# Designing a minibinder against the flagellar protein FlgN

The surface that the binder covered on FlgN, a flagellar protein from a Nitrospirota bacterium, was long and almost entirely helical. Nonpolar side chains made up much of it, with charged and polar ones scattered among them.

The target sequence was: MKIIESIKNILIEQINNYRSLLELLQKEKECLIDINPRGVEEISKEKDTTILKLRLLEEERIRLIDKFSAQNRMNEKINLQRLYEMTKDEDLHTIRLQLISLLQSIQELNTFNMILINRSLNFVRQSTSFLESFGLYPDHKNKAVIISKEI

The starting binder, 64 residues forming three helices and their loops, was: MSRRPTARERLRRQREWLGDAPPPAADDVFTDQGPYRRLARRALYALRALGRGDVESARRYLDE

Predicted starting complex, target first:
Amino acid sequence: MKIIESIKNILIEQINNYRSLLELLQKEKECLIDINPRGVEEISKEKDTTILKLRLLEEERIRLIDKFSAQNRMNEKINLQRLYEMTKDEDLHTIRLQLISLLQSIQELNTFNMILINRSLNFVRQSTSFLESFGLYPDHKNKAVIISKEI
Amino acid sequence: MSRRPTARERLRRQREWLGDAPPPAADDVFTDQGPYRRLARRALYALRALGRGDVESARRYLDE
């Protein structure tokens, strides 16, 4: 197999794992909205597994690119756009655009999920401090039901 | 000591590899998920405690 085919295979695996990560982030958002901490914990474990796989794929891609560069007597690290220009392989162009789009979507959704978490923390801090200042909690089974709806 | 790149540095390298220089980002999905898990756990369990009126437990979760 040519080294370019090995590189494309690694990049396709990256695409698949980026898609999986995006799905996990979408499920995470649903768990945050539904106040489902067990769901978030399970999704976090799945994210760790996917992120580890992506790290290993990145390391293998770097090794293959270094091998390609050495075989072509290049002194510079090449990026994917340069690799496409050198090979004229249209799959590389398509792969690059897919990876860029997926990475952007992943970053945006992760940022949104972090905002949800921080808003929840701020709300709980304010609500708890308020209730503690008035002594409204230990001996009353008054469920403060509406507080949980303000996420 | 820090010869291994951080998750933020790895993201920057990935975008450079793609030819897509990223803007500065405060956090990203590739950072160590431990702090994120602790933050989410703290927030959601505290919210559930407040929902049942248990302010003392909500405080304990916040302080974890």
């Amino acid at each position: 197999m040519k080294i370019i085919e090995s590189i494309k295979n690694i990049l396709i695996e990256q695409i698949n794992n980026y898609r999986s990560l995006l799905e996990l982030l979408q499920k995470e958002k649903e768990c945050l909205i539904d106040i489902n901490p067990r769901g978030v914990e399970e999704i976090s474990k799945e994210k760790d597994t996917t992120i580890l796989k992506l790290r290993l794929l990145e390391e293998e891609r770097i090794r293959l690119i270094d091998k390609f560069s050495a075989q072509n007597r290049m002194n510079e690290k090449i990026n994917l756009q340069r690799l496409y220009e050198m090979t004229k392989d249209e799959d590389l162009h398509t792969i690059r655009l897919q990876l860029i789009s997926l990475l952007q979507s992943i970053q945006e959704l992760n940022t949104f999920n972090m905002i949800l978490i921080n808003r929840s923390l701020n709300f709980v801090r304010q609500s708890t401090s308020f209730l503690e200042s008035f002594g409204l909690y230990p001996d009353h089974k008054n469920k403060a039901v509406i507080i949980s709806k303000e996420i | 000591m820090s010869r291994r790149p951080t998750a933020r540095e790895r993201l920057r390298r990935q975008r450079e590899w793609l030819g897509d220089a990223p803007p500065p980002a405060a956090d990203d999905v590739f950072t160590d998920q431990g702090p994120y898990r602790r933050l989410a756990r703290r927030a959601l369990y505290a919210l559930r405690a407040l929902g049942r009126g248990d302010v003392e437990s909500a405080r304990r979760y916040l302080d974890e």

All structures and binding outcomes described here came from computational prediction, and none was measured. At each step, a script made one or more changes to the best design so far, called the reference. Changes always refer to the binder, and residues of FlgN are identified as the target's.

## 1. R59T

R59T left predicted binding about the same, and the starting design remained the reference. In helix 3, R59 had rested against target T128 and formed a salt bridge with target E132. The short, neutral threonine lost the bridge and only grazed T128, which suggested that this charge pair contributed little.

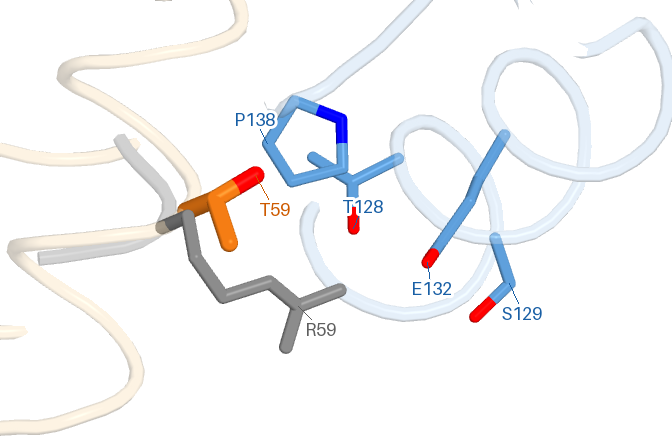
R59T is shown with the old side chain in gray, the new one in orange, and target T128, S129 and E132 in blue. These views use one predicted model apiece and draw its polar contacts as dashes; only those that persist from model to model count as bonds in the text.

## 2. R4M/A46Q

R4M/A46Q was predicted to impair binding and was dropped. Loop residue R4 had been near the like-charged target R55, while A46 in helix 2 lay against target V124. The variant could not be placed reliably on FlgN. Glutamine may have been too large and polar beside the valine, but neither change was tested alone.

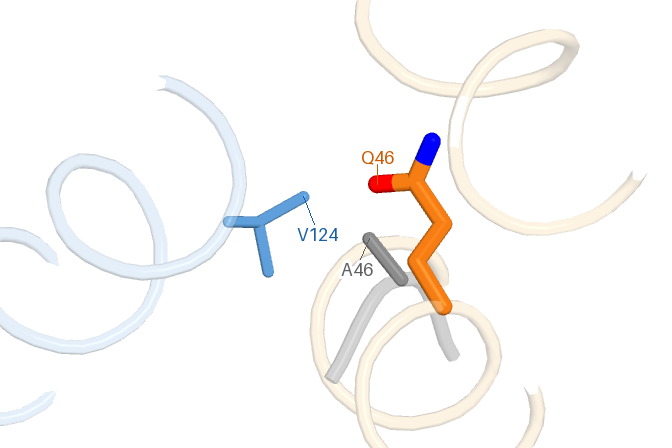
A46Q is shown beside target V124.

## 3. L50K

L50K gave a poorer predicted binder, so leucine stayed. From helix 2, L50 had made only glancing contact with target V124, S127, T128 and L131, yet with lysine the binder's position became uncertain. A charge was probably costly at this partly nonpolar surface, where it would have had to shed water.

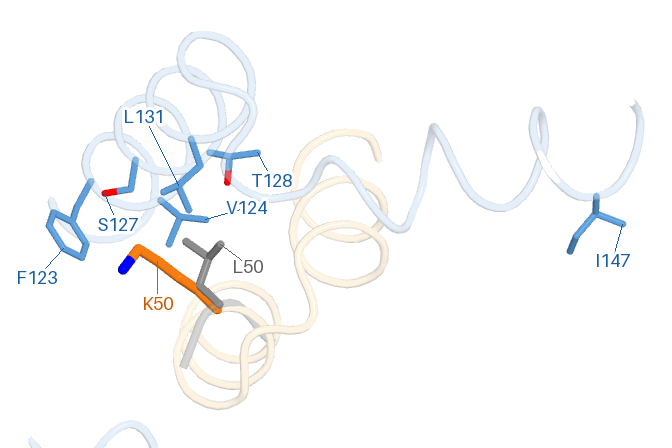
L50K appears with target F123, V124, S127, T128 and L131.

## 4. L44K

With L44K, predicted affinity fell sharply, and the change was discarded. L44 in helix 2 had nestled among target L32, I35, P37 and V40. No dependable bound arrangement emerged with lysine, most likely because this hydrophobic patch offered nothing to compensate a buried charge.

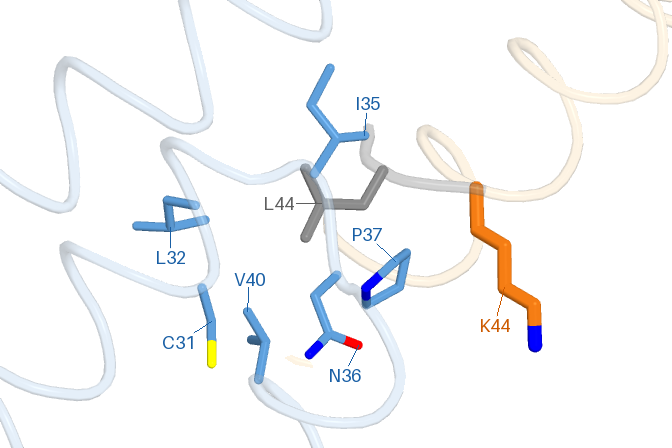
L44K is drawn among target L32, I35, P37 and V40.

## 5. V55I

V55I was computed to be neutral and was not kept. V55 in helix 3 had touched target T128, L131, E132 and Y137. Isoleucine, larger by a methylene group, retained T128 and L131, while binder L50 settled against target F123 and S127. The gains and losses may have balanced.

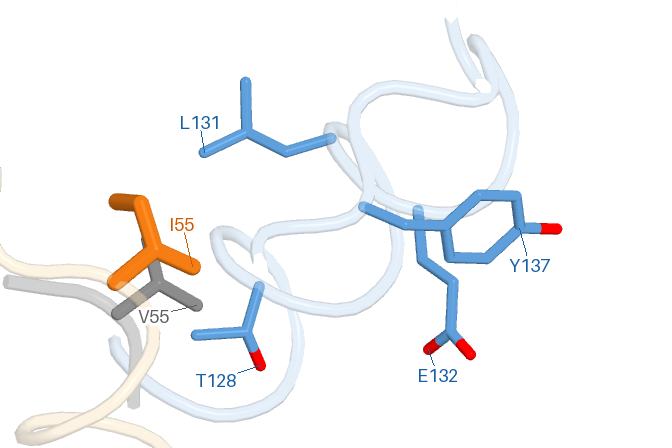
V55I is shown with target T128, L131, E132 and Y137.

## 6. R59K

R59K made no appreciable difference to predicted affinity, and the reference stood. Lysine preserved the positive charge, the contact with target T128 and the salt bridge to target E132, as suited a conservative substitution. New contacts of binder Q33 with target K47 and binder L50 with target F123 brought no evident benefit.

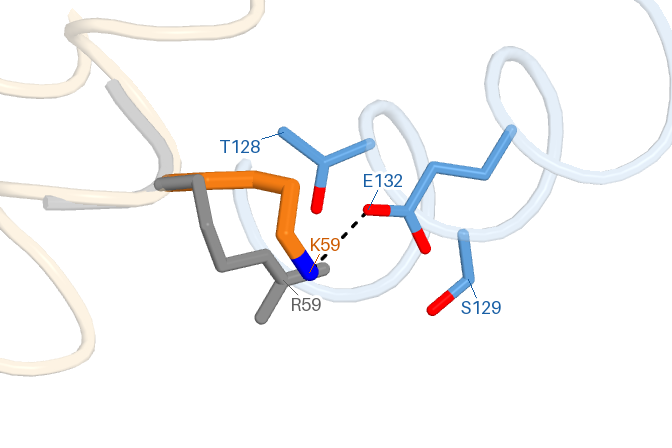
R59K appears beside target T128, S129 and E132.

## 7. G51A

Predicted binding held level with G51A, which was not adopted. Neither glycine nor alanine at this helix 2 position made a lasting contact with FlgN. Alanine generally favors a helix more than glycine does, but any such advantage did not show here.

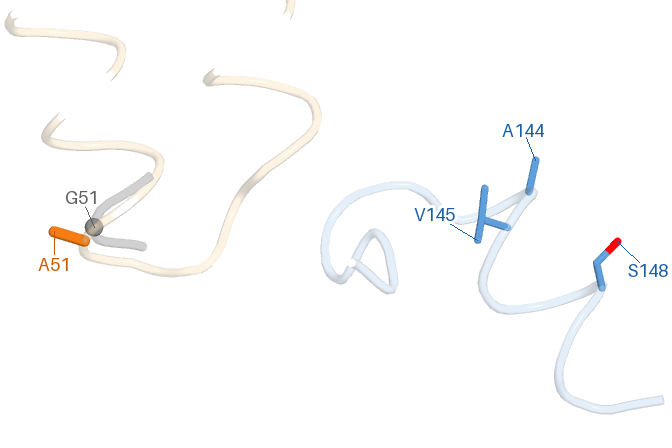
G51A is drawn with target A144, V145 and S148.

## 8. R48E/L50N

R48E/L50N was computed to be unfavorable and was set aside. In helix 2, R48 had leaned on target I35 and P37, and L50 had skimmed the surface around target V124 and L131. The new complex was too uncertain for its contacts to be read. A polar residue at position 50 may have hurt, as in step 3, although the charge reversal at 48 could equally have been responsible.

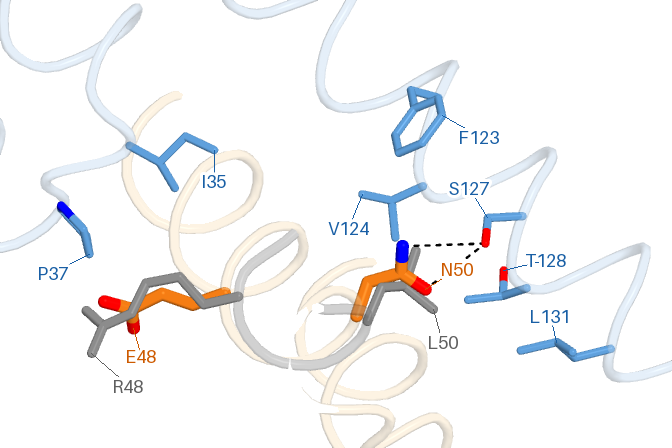
R48E/L50N is shown with target I35, P37, F123, V124 and L131.

## 9. R4K/R48Y

The R4K/R48Y variant was predicted to bind more weakly, leaving the reference unchanged. K4 no longer sat by the like-charged target R55, but found no stable partner. Y48 only brushed target I35 and lost target P37, and binder R59 slipped off target T128. A rigid ring may have followed this surface less well than arginine's flexible chain, though its effect was not isolated.

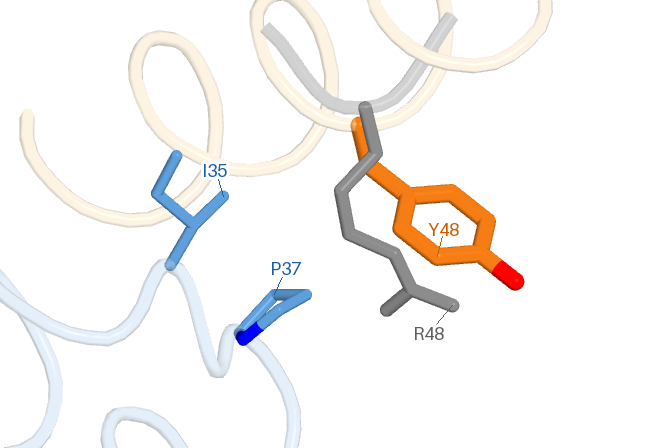
R48Y appears next to target I35 and P37.

## 10. L39R

L39R was predicted to improve binding and became the new reference. Like leucine, arginine at this helix 2 position lay against target I117 and L121, and binder A43 gained contact with target S120. Arginine's hydrocarbon stem plausibly preserved the nonpolar packing while its charged tip remained free to meet water or polar groups. The contacts explained the gain only in part.

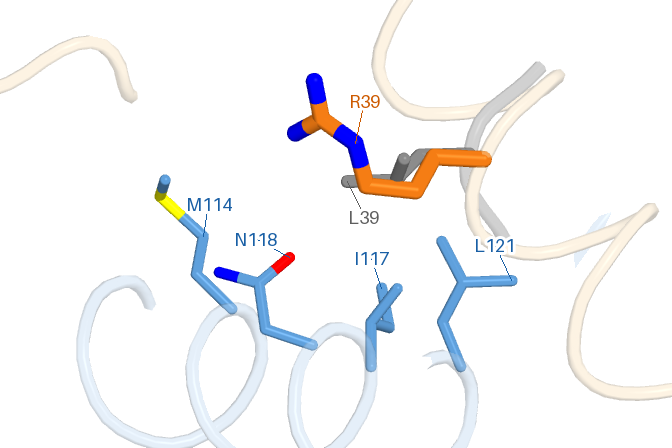
L39R is shown with target M114, I117, N118 and L121.

## 11. G19E/R37E

G19E/R37E had little net effect on predicted binding and was not carried forward. The loop backbone at G19 had hydrogen-bonded to target R96, whereas E19 touched target I100. In helix 2, R37E gave up a salt bridge to target D48 and a hydrogen bond to target S44, and put a negative charge near target E41.

New hydrogen bonds, from binder W17 to the backbone of target I78 and from binder R39 to target N118, may have offset those costs.

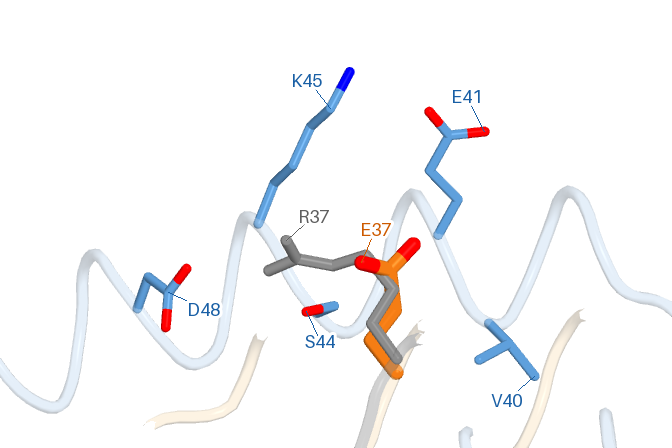
R37E is drawn with target E41, S44 and D48.

## 12. R10Q/A40V

Predicted affinity fell with R10Q/A40V, and both changes were dropped. In helix 1, glutamine removed a like-charge pairing with target R55 and hydrogen-bonded to the backbone of target I51. In helix 2, A40 had sat against target I117, but the valine met target V40 instead.

Binder F30 also lost target Y18 and L103, and binder L44 lost target L32. The branched valine may have displaced useful hydrophobic packing, but the loss could not be assigned to either change.

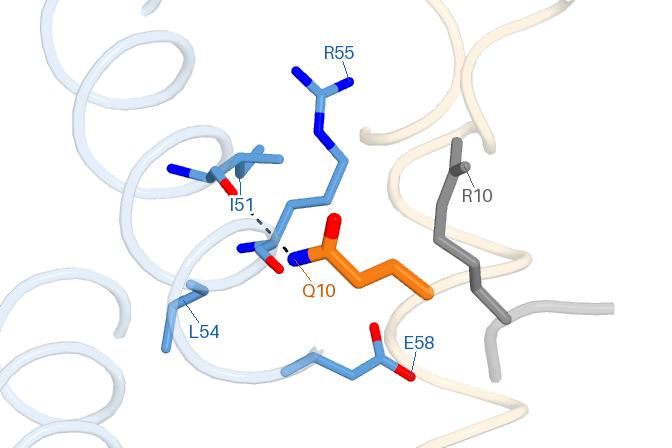
R10Q appears with target I51, L54, R55 and E58.

## 13. D28L

The D28L variant was predicted to bind more tightly and took over as the reference, with L39R retained. In the loop after helix 1, D28 had scarcely reached target N110. Leucine fitted against target L21, L25, I51 and N110, so the gain probably came from covering nonpolar surface poorly suited to a carboxylate.

Neighboring contacts shifted too. Binder P23 met target Q104 and Q107, and binder V29 exchanged target N110 for target L54.

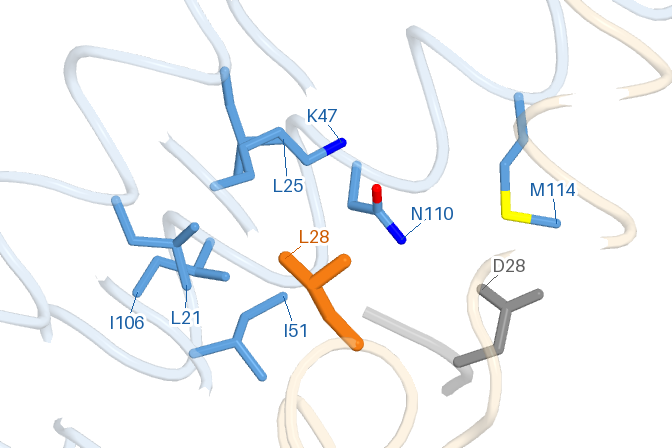
D28L is shown among target L21, L25, I51 and N110.

## 14. A43I/R52A

A43I/R52A produced a poorer predicted binder and was rejected. Both sites lay in helix 2. I43 touched target S120 and L121 just as alanine had, and position 52 had no persistent partner in either form. Elsewhere, binder P23 lost target Q107, and binder Y45 lost a hydrogen bond to target E41. Extra bulk at 43 may have nudged the helix, although an indirect effect of R52A remained possible.

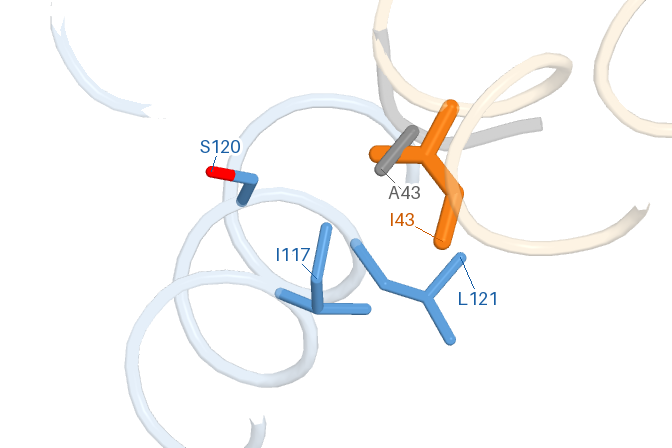
A43I is drawn beside target I117, S120 and L121.

## 15. P24Q/R59E

P24Q/R59E was predicted to bind about as well as the reference, which stayed in place. Loop residue P24 had lightly touched target Q107, and Q24 formed a backbone hydrogen bond to it. E59 replaced the salt bridge to target E132 with a like-charge pairing. Compensation by Q24 was possible, but together with step 1 this suggested that the bridge was dispensable.

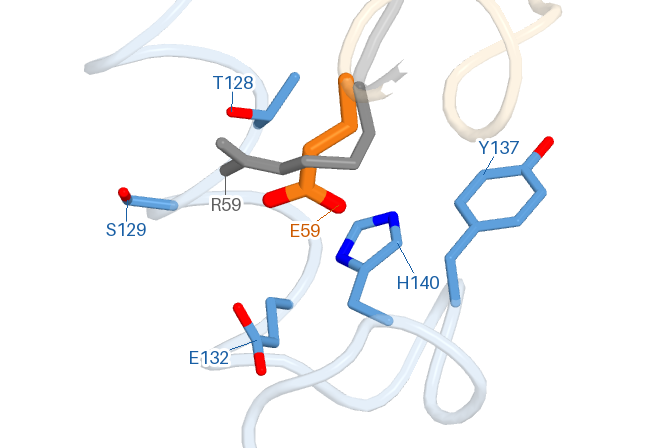
R59E appears with target T128, S129, E132 and Y137.

## 16. G19M/R39F

G19M/R39F was computed to be strongly unfavorable and was discarded. G19 had been in marginal contact with target R96, and R39 had rested on target L121. The variant had no well-defined placement on FlgN.

Position 39 had accommodated both leucine and arginine, so a bulky ring was a likelier problem than hydrophobicity itself. Methionine might also have disturbed the loop, although glycine had been replaced without net cost in step 11.

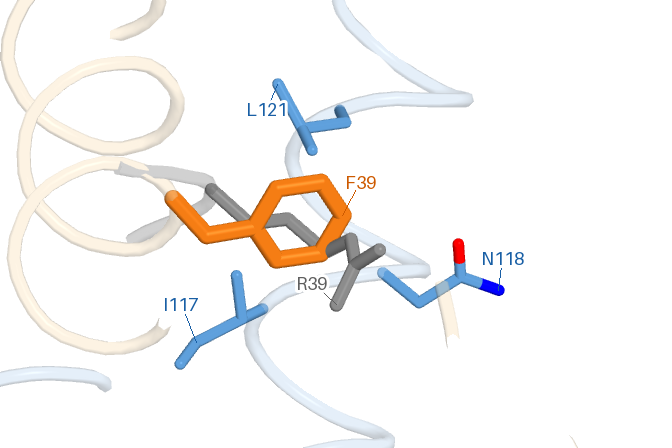
R39F is shown beside target I117, N118 and L121.

## 17. V55I

Tried on the reference carrying D28L/L39R, V55I again left predicted affinity essentially unchanged and was not kept. Valine here contacted target L131, and isoleucine added target E132. Both side chains reached L131 in both backgrounds, so either seemed adequate for this site.

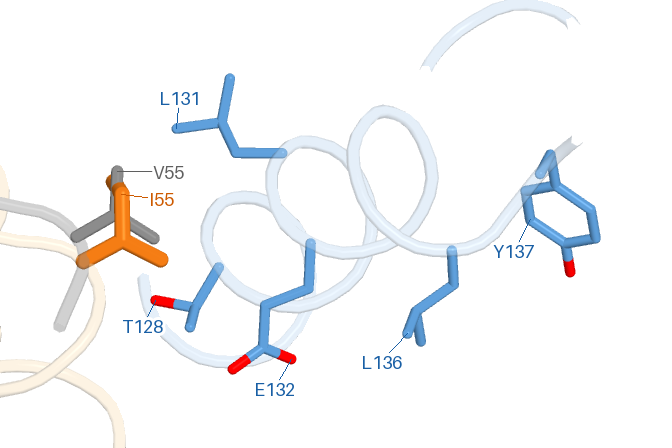
V55I is drawn with target T128, L131, E132, L136 and Y137.

## 18. R13K

R13K was neutral for predicted binding, and arginine was retained. From helix 1, R13 had only just reached target R61 and I62, and lysine made no consistent contact. There was apparently little to lose at this peripheral position.

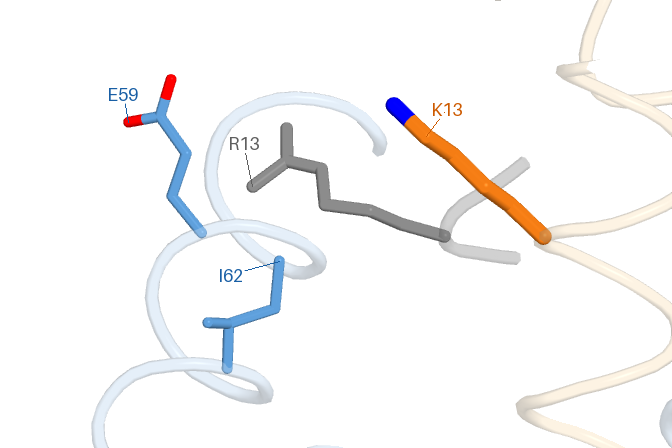
R13K appears with target E59 and I62.

## 19. V29I/L62A

Predicted affinity rose with V29I/L62A, and both changes entered the reference. In the loop, I29 kept valine's contact with target L54 and its backbone hydrogen bond to target R55, while also reaching target Y18. In helix 3, A62 stayed on target V124, gave up packing against target R125 and T128, and formed a backbone hydrogen bond to R125.

Binder Q14, P23 and P24 gained contacts with target L103, I100 and Q104, respectively, while P23 left its earlier partners and binder L28 lost target I51. Fuller nonpolar packing at 29 was a plausible benefit, but the two changes were not separated.

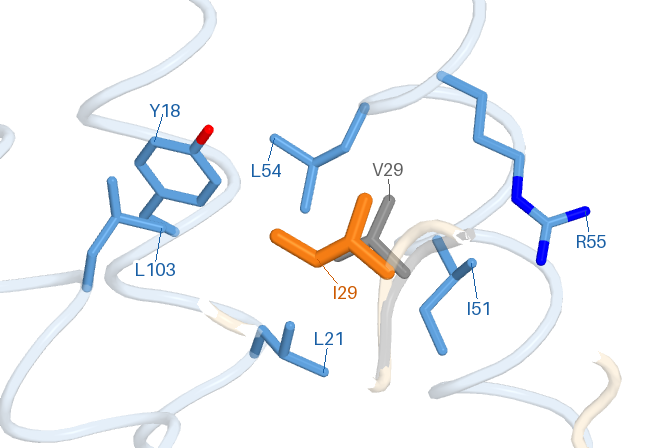
V29I is shown among target Y18, L21, L54, R55 and L103.

## The resulting design

The best design carried D28L/V29I/L39R/L62A. It was a far better predicted binder than the start, and its interface was modelled with confidence.

Its sequence was: MSRRPTARERLRRQREWLGDAPPPAADLIFTDQGPYRRRARRALYALRALGRGDVESARRYADE

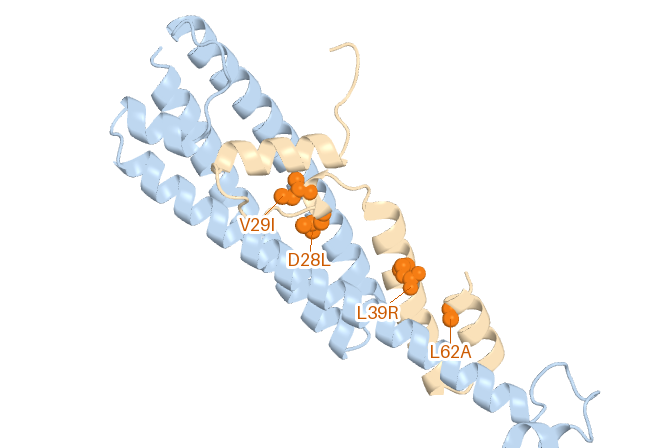
The whole final complex is shown with the target in pale blue, the binder in pale orange and the side chains of D28L/V29I/L39R/L62A as orange spheres.

## What the predictions favored on FlgN

The predictions favored aliphatic side chains in the loop after helix 1: leucine at 28 against target L21 and L25, and isoleucine at 29 against target Y18 and L54, the latter tested only alongside L62A. In helix 1, W17 lay among target L11, R61, I65 and L80, and L18 covered target L99 and I100. Both looked like hydrophobic anchors, though neither was varied.

Helix 2 carried much of the remaining interface. Leucine was preferred to lysine at 50 and especially at 44, which faced target L32, I35, P37 and V40. Arginine was the best residue tried at 39, where in the final model it combined packing on target I117 and L121 with a hydrogen bond to target N118. Binder Y36 and L47 also packed broadly but went untested. Helix 3 was more tolerant, accepting valine or isoleucine at 55, positive, neutral or negative residues at 59, and alanine at 62.

The clearest thing to avoid was a charge like lysine's at 44 or 50. Paired changes argued more tentatively against enlarging the alanines at 40, 43 and 46, replacing R48, or putting an aromatic ring at 39. Overall, the predictions favored closely fitted nonpolar contacts and appeared much less sensitive to the salt bridges at binder positions 37 and 59.